Researcher: What is the target, and where does the binder sit?

Modeller: It is a DUF5615 domain-containing protein from Betaproteobacteria, possibly just one domain of it. The site is a helical surface mixing nonpolar and charged side chains. Every structure and binding effect here comes from computation, with nothing measured.

Researcher: The target sequence is MKILLDQGLPRTLATLLREIGWDVQHVSERGMSKAQDIAIIALAQKEQRMVVTLDADFHAHLAVSEAIGPSVLRIRMEGQKAEHLAPLIINVLSIAKDEINQGAMITLAKGKVHIKLLPISK

The starting binder, a nanobody, is EVQLVESGGGLVQAGESLRLSCAASGSTSSILLTGWYRQPPGKQREGVAAIFSLGNPHYAESVKGRFAISKANAKNTVYLQMNSLRPEDTAVYYCKVIQESGEYWGQGTQVTVSS

Backbone model:
Amino acid sequence: MKILLDQGLPRTLATLLREIGWDVQHVSERGMSKAQDIAIIALAQKEQRMVVTLDADFHAHLAVSEAIGPSVLRIRMEGQKAEHLAPLIINVLSIAKDEINQGAMITLAKGKVHIKLLPISK
Amino acid sequence: EVQLVESGGGLVQAGESLRLSCAASGSTSSILLTGWYRQPPGKQREGVAAIFSLGNPHYAESVKGRFAISKANAKNTVYLQMNSLRPEDTAVYYCKVIQESGEYWGQGTQVTVSS
């Protein structure tokens, strides 16, 4: 897995996910702590990374552009620590592996995973 | 600071089992992940198994189904049960913990599996 974590996620989450062998970066490690969503999307497209975010705005950006990538995981849970998020992300990404490889918008809410293939509509 | 002591290594025949222990002491309340790594002779160190603070395990593909990682919450100890050992499992096995303050390694324990 190649993953870019946006600024809403803990930096330590990147460290934990790297320990299981994934190529994970946090935007702060790229000097992008204040980057706009569209810049994060552009970097992810260039490097063939999926994006993990808490932010609803990635849906709108992907829908408007009719993009087929990057895949995005939106986590709809606030206040979660890195040690709680890492196992959830690992589980979701292994369940949705094929959809992520095609291009998908994935939403994780408490107890539920929703997957929609890209492109998505407004 | 965290100090790690590995134990349980040794010489065994192929097909036998060993259980490694990693006992942590010091500032252990903030451990986020404990992992087992191994360095085969003449090769780079590689990940074997990890357990998150909430108890979720993760395994390298080469050991999946044969090795089991677990933790004893009250003892600050993480175990690696190694079943159906093969000669290619021969390595020095290292324990590693990750905290927000950094990472800490044990000194390693030798596992040798003879054919």
């Amino acid at each position: 897995m190649k993953i870019l974590l946006d600024q809403g996620l803990p930096r330590t989450l990147a460290t934990l996910l790297r320990e299981i062998g994934w190529d994970v970066q946090h935007v702060s490690e790229r000097g992008m702590s204040k980057a706009q969503d569209i810049a994060i999307i552009a970097l992810a497209q260039k490097e063939q990374r999926m994006v993990v975010t808490l932010d609803a705005d990635f849906h709108a950006h992907l829908a408007v552009s009719e993009a087929i990538g990057p895949s995005v995981l939106r986590i709809r849970m606030e206040g979660q620590k890195a040690e709680h998020l890492a196992p959830l992300i690992i589980n979701v990404l292994s369940i949705a592996k094929d959809e992520i490889n095609q291009g998908a918008m994935i939403t994780l809410a408490k107890g539920k995973v929703h997957i929609k293939l890209l492109p998505i509509s407004k | 600071e965290v100090q790690l002591v590995e134990s349980g290594g040794g010489l065994v025949q192929a097909g036998e089992s060993l259980r490694l222990s990693c006992a942590a002491s010091g500032s252990t309340s903030s451990i986020l992940l404990t992992g087992w790594y191994r360095q085969p002779p003449g090769k780079q160190r590689e990940g074997v198994a990890a357990i998150f603070s909430l108890g979720n395990p993760h395994y390298a593909e080469s050991v999946k189904g044969r090795f089991a990682i677990s933790k004893a919450n009250a003892k600050n100890t993480v175990y690696l049960q190694m079943n159906s050992l093969r000669p290619e499992d021969t390595a020095v096995y290292y324990c590693k913990v990750i905290q927000e303050s950094g990472e800490y390694w044990g000194q390693g324990t030798q596992v040798t599996v003879s054919s």

Numbering runs sequentially along each chain, without an antibody scheme. The first round changes the binder's K to I at position 96, in CDR3. What happens?

Modeller: It underperforms the starting design in silico. The binder's K96 forms a salt bridge with the target's E19, whereas the variant has no reliable placement. Isoleucine cannot pair with a carboxylate, so the missing charge is a likely cause.

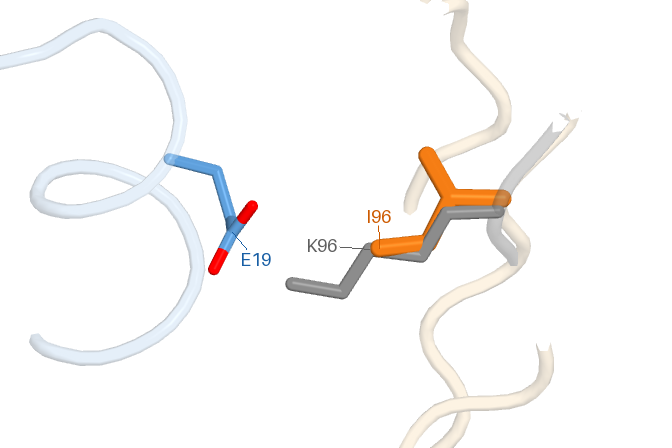
K96I laid onto the earlier pose beside the target's E19, with the old side chain gray, the new one orange and target residues blue. Here and below, any dashes link polar atoms that lie close in one sampled model; the discussion ignores those that don't recur across predictions.

Researcher: What about I to Y at position 98, also in CDR3?

Modeller: Predicted binding is reduced, so the starting design remains the running best. Its I98 rests against the target's T15, L16 and E19. With tyrosine the pose becomes uncertain, perhaps because the large ring crowds this stretch of helix.

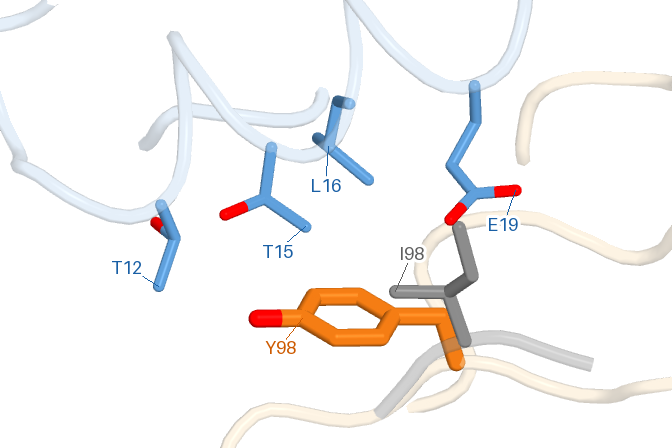
I98Y with the target's T12, T15, L16 and E19.

Researcher: In CDR2, how does F to A at position 52 fare?

Modeller: This change underperforms in silico and is dropped. The binder's F52 lies across the target's A86, P87 and I90, a nonpolar patch. Alanine yields no dependable pose, and its methyl group probably covers too little of that surface.

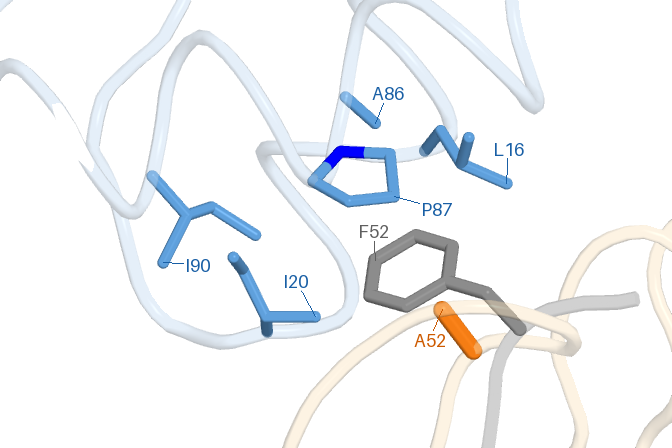
F52A with the target's L16, I20, A86, P87 and I90.

Researcher: And I to P at position 98?

Modeller: Predicted binding is improved, and P98 enters the running best. Where isoleucine meets the target's T15, L16 and E19, proline meets only E19. That smaller footprint does not explain the gain, but proline restricts the backbone and may hold CDR3 in a suitable shape.

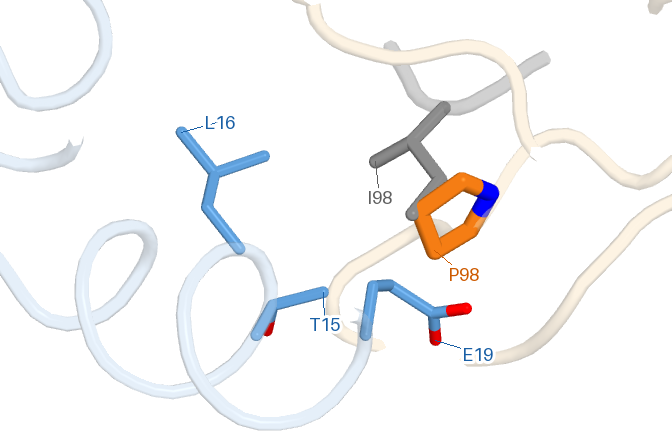
I98P with the target's T15, L16 and E19.

Researcher: Further along CDR3, what does E to L at position 100 do?

Modeller: It underperforms the running best by a wide margin in silico. The binder's E100 lies against the target's R11 and hydrogen-bonds to both the side chain and backbone of T12. Leucine cannot make those bonds, which may be why the variant has no trustworthy placement.

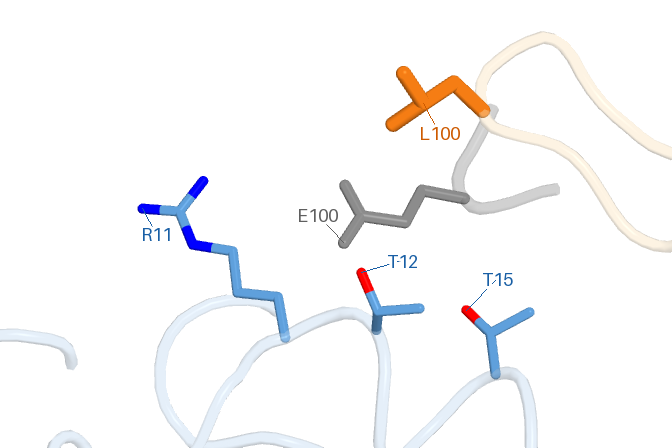
E100L laid onto the earlier pose, with the target's R11, T12 and T15.

Researcher: How about F to Y at position 52?

Modeller: Predicted binding is sharply reduced, so F52 stays. The phenylalanine's contacts with the target's A86, P87 and I90 give way to an uncertain pose. Tyrosine adds only a hydroxyl, which suggests that this nonpolar patch lacks either room or a partner for it.

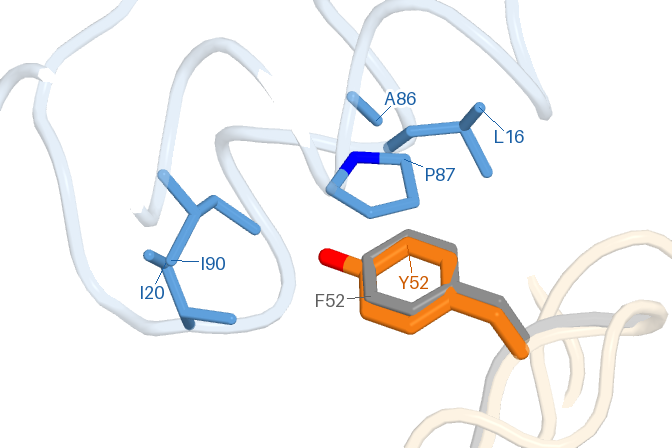
F52Y with the target's L16, I20, A86, P87 and I90.

Researcher: In CDR1, what follows from L to I at position 32?

Modeller: The variant underperforms badly in silico and is set aside. The binder's L32 touches the target's L16 and E83, while isoleucine gives no convincing complex. Both are nonpolar and equal in size, but isoleucine branches nearer the backbone, so shape probably matters here.

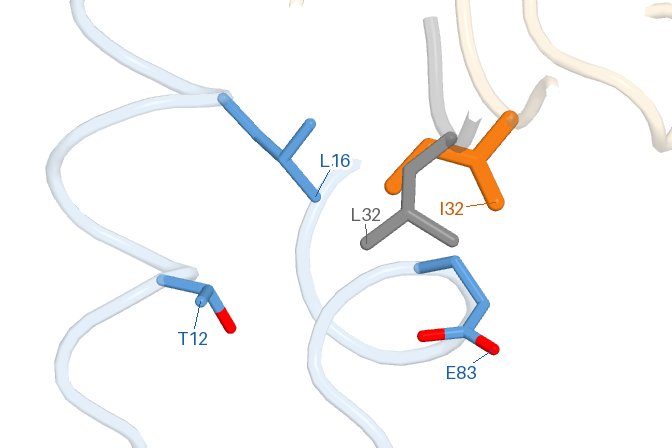
L32I with the target's T12, L16 and E83.

Researcher: What of E to Q at position 100?

Modeller: Predicted binding is greatly reduced, and E100 is kept. Glutamate engages the target's R11 and T12, but with glutamine the pose is unresolved. Glutamine has a similar shape and can still hydrogen-bond. Together with the leucine result, this points to the carboxylate itself, a strong acceptor whose charge suits the nearby arginine.

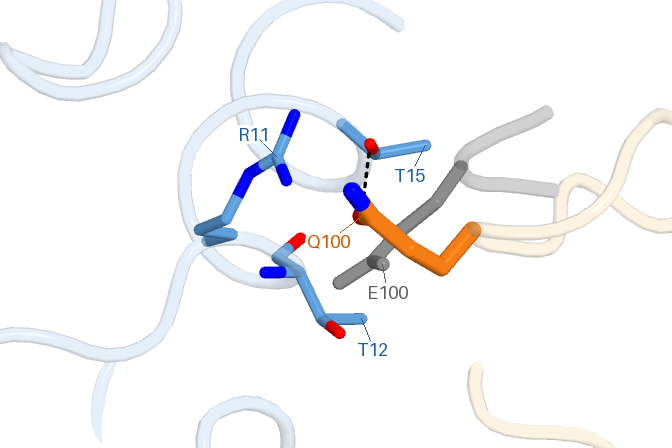
E100Q with the target's R11, T12 and T15.

Researcher: In CDR2, how does L to T at position 54 compare?

Modeller: It outperforms the running best in silico, and T54 is carried forward. Leucine and threonine both sit against the target's E83 and H84, so the contacts alone do not explain it. A smaller, partly polar side chain may suit those polar neighbours better.

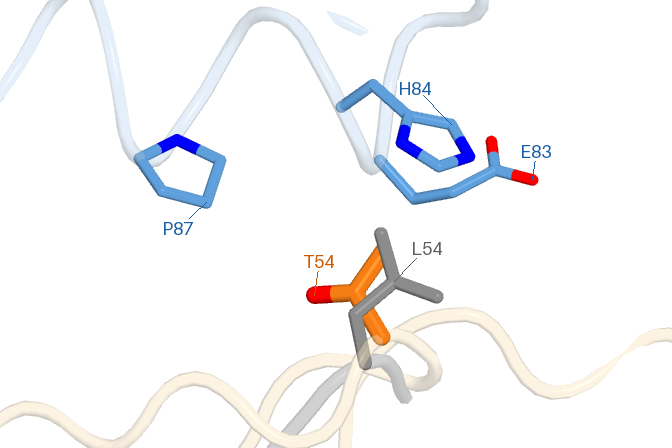
L54T with the target's E83, H84 and P87.

Researcher: And A to I at position 50, in the same loop?

Modeller: Predicted binding is improved, so I50 joins P98 and T54 in the running best. Alanine makes no consistent contact with the target, while isoleucine reaches its E19 and I20. The extra bulk probably fills a gap beside I20 and the nonpolar stem of E19.

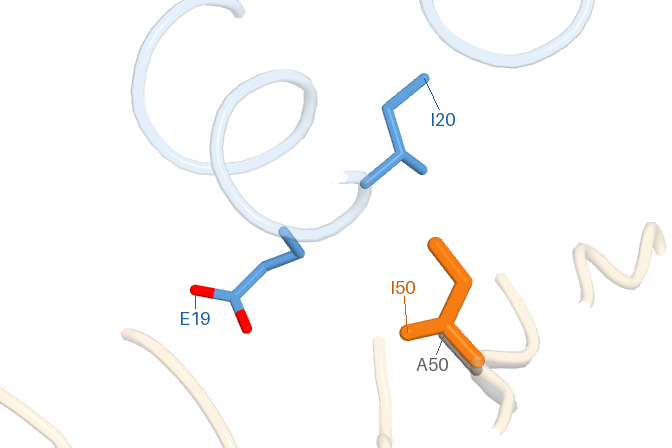
A50I with the target's E19 and I20.

Researcher: What happens with P to A at position 98?

Modeller: Predicted binding is strongly reduced, and proline stays. It touches the target's E19, whereas alanine has no lasting contact. Elsewhere, the binder's F52 loses the target's L16, its K96 fits less closely against E19, and its E100 loses R11. These scattered losses support the idea that proline organizes the binding surface, which alanine, isoleucine and tyrosine may do less well.

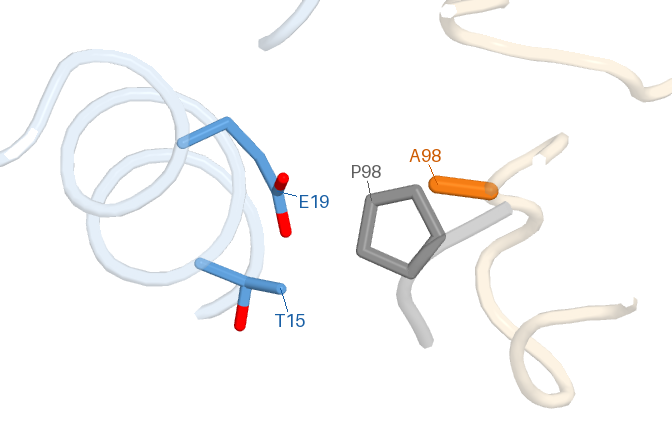
P98A with the target's T15 and E19.

Researcher: What about H to M at position 58, in CDR2?

Modeller: In silico it underperforms heavily, so H58 remains. Histidine leans on the target's I20, while methionine meets P87 and I90 instead. Those new nonpolar contacts look reasonable and do not explain the drop, though giving up I20 may be costly.

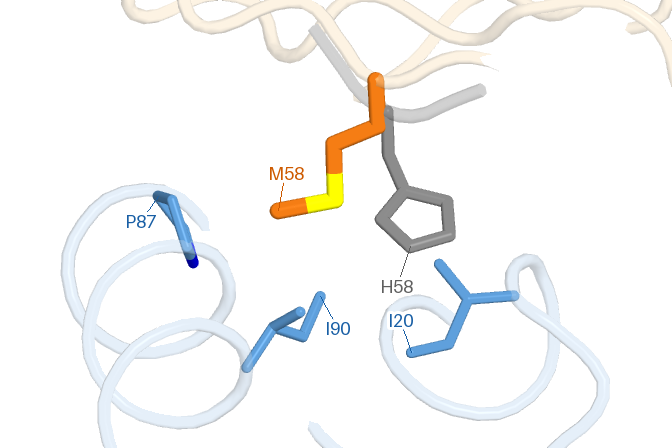
H58M with the target's I20, P87 and I90.

Researcher: How does K to Y at position 96 turn out?

Modeller: Predicted binding is much reduced, leaving the running best as it is. The binder's K96 lies along the target's E19 and forms a salt bridge with it, and the tyrosine variant cannot be placed reliably. Like isoleucine, tyrosine has no positive charge, which is the simplest explanation for both results.

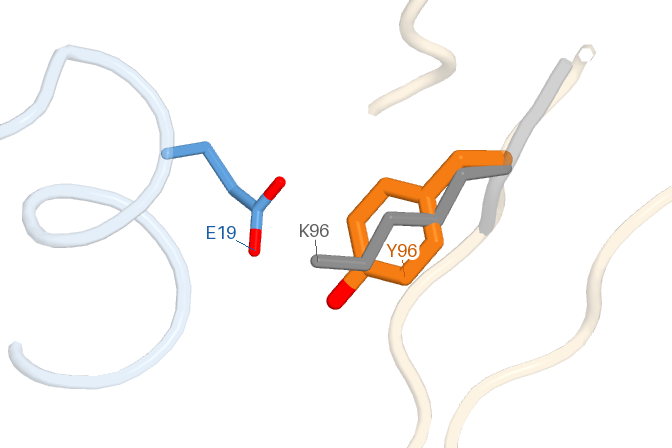
K96Y laid onto the earlier pose, with the target's E19.

Researcher: And T to L at position 54?

Modeller: Restoring leucine underperforms in silico, and T54 is retained. Either side chain again touches the target's E83 and H84. The contacts still offer no reason, but the preference for threonine holds with I50 now present.

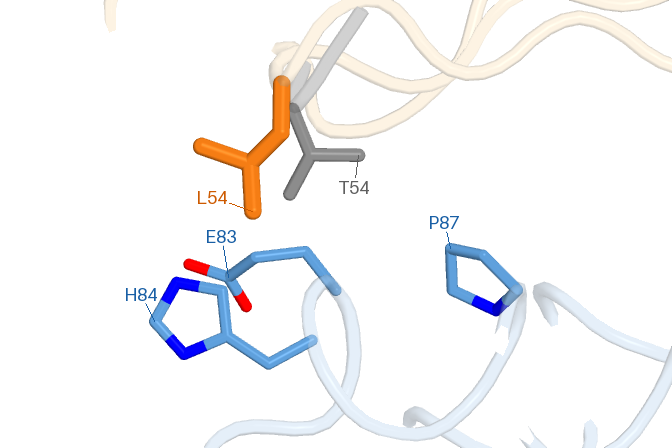
T54L with the target's E83, H84 and P87.

Researcher: What does L to P at position 32 do?

Modeller: Predicted binding is reduced by a large margin, so L32 stays. Leucine spans the target's L16 and E83, but proline reaches only L16. The binder's F52 also loses L16, its T54 loses E83, and its K96 sits less snugly against E19. As with isoleucine, leucine's reach and shape are missing, and proline may bend CDR1 too.

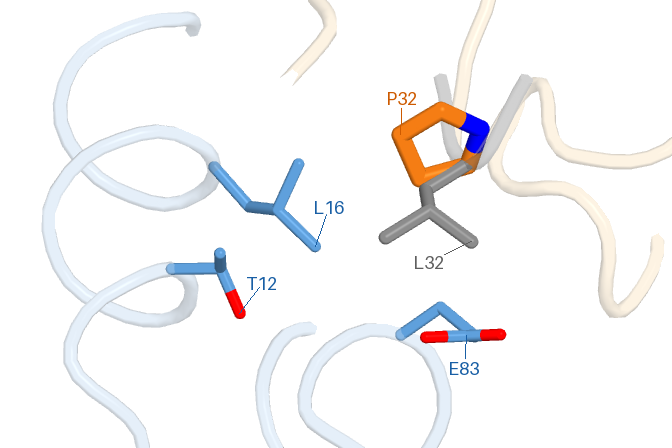
L32P with the target's T12, L16 and E83.

Researcher: How about Q to E at position 99, in CDR3?

Modeller: Predicted binding is essentially unchanged, and the running best keeps Q99. Both side chains only graze the target's T15, so the added charge probably has little to interact with.

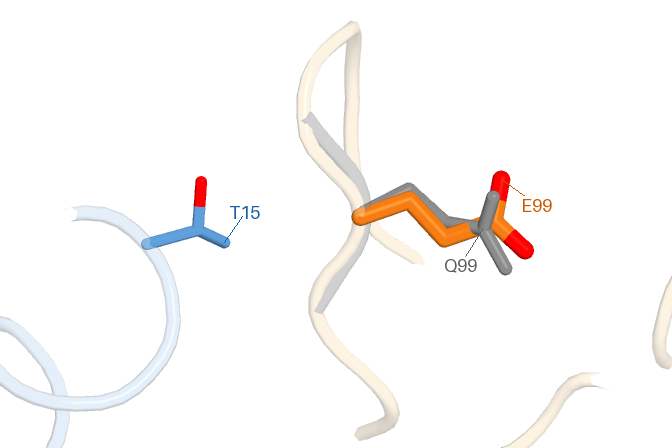
Q99E with the target's T15.

Researcher: Which design comes out best overall?

Modeller: The one with A to I at position 50, L to T at position 54 and I to P at position 98. It far outperforms the starting design in silico, and its interface is predicted with confidence.

Its sequence is EVQLVESGGGLVQAGESLRLSCAASGSTSSILLTGWYRQPPGKQREGVAIIFSTGNPHYAESVKGRFAISKANAKNTVYLQMNSLRPEDTAVYYCKVPQESGEYWGQGTQVTVSS

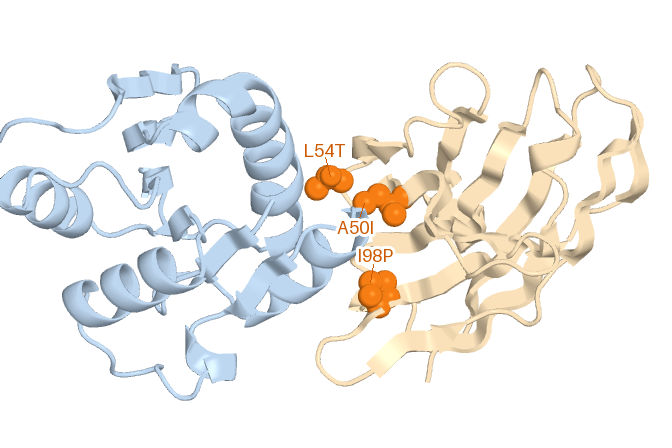
The final complex, with the target pale blue, the binder pale orange and side chains that differ from the start as orange spheres.

Researcher: What does this target want from a binder?

Modeller: The predictions favor well-placed negative and positive charges around a closely fitted nonpolar centre. The target's E19 takes a salt bridge from the binder's K96 and a hydrogen bond from framework Y37, and is flanked by L33, I50 and P98. The target's R11 and T12 favor glutamate at binder position 100. Neutral replacements at 96 or 100 reduce predicted binding.

For the nonpolar centre, the predictions favor phenylalanine at binder position 52, against the target's L16, A86, P87 and I90, and leucine at 32, reaching the target's L16 and E83. Beside the target's I20, they favor isoleucine at 50 and histidine at 58. They also prefer a small polar threonine at 54, next to the target's E83 and H84, and a rigid proline at 98. Position 99 accepts glutamine or glutamate, while the binder's L33, Y37 and N56, which meets the target's P87, are untested.

The choices to avoid, by these predictions, are alanine or tyrosine at 52 or 98, isoleucine or proline at 32, and methionine at 58. Even substitutions that look conservative can be costly when they alter a side chain's branching, polarity or charge.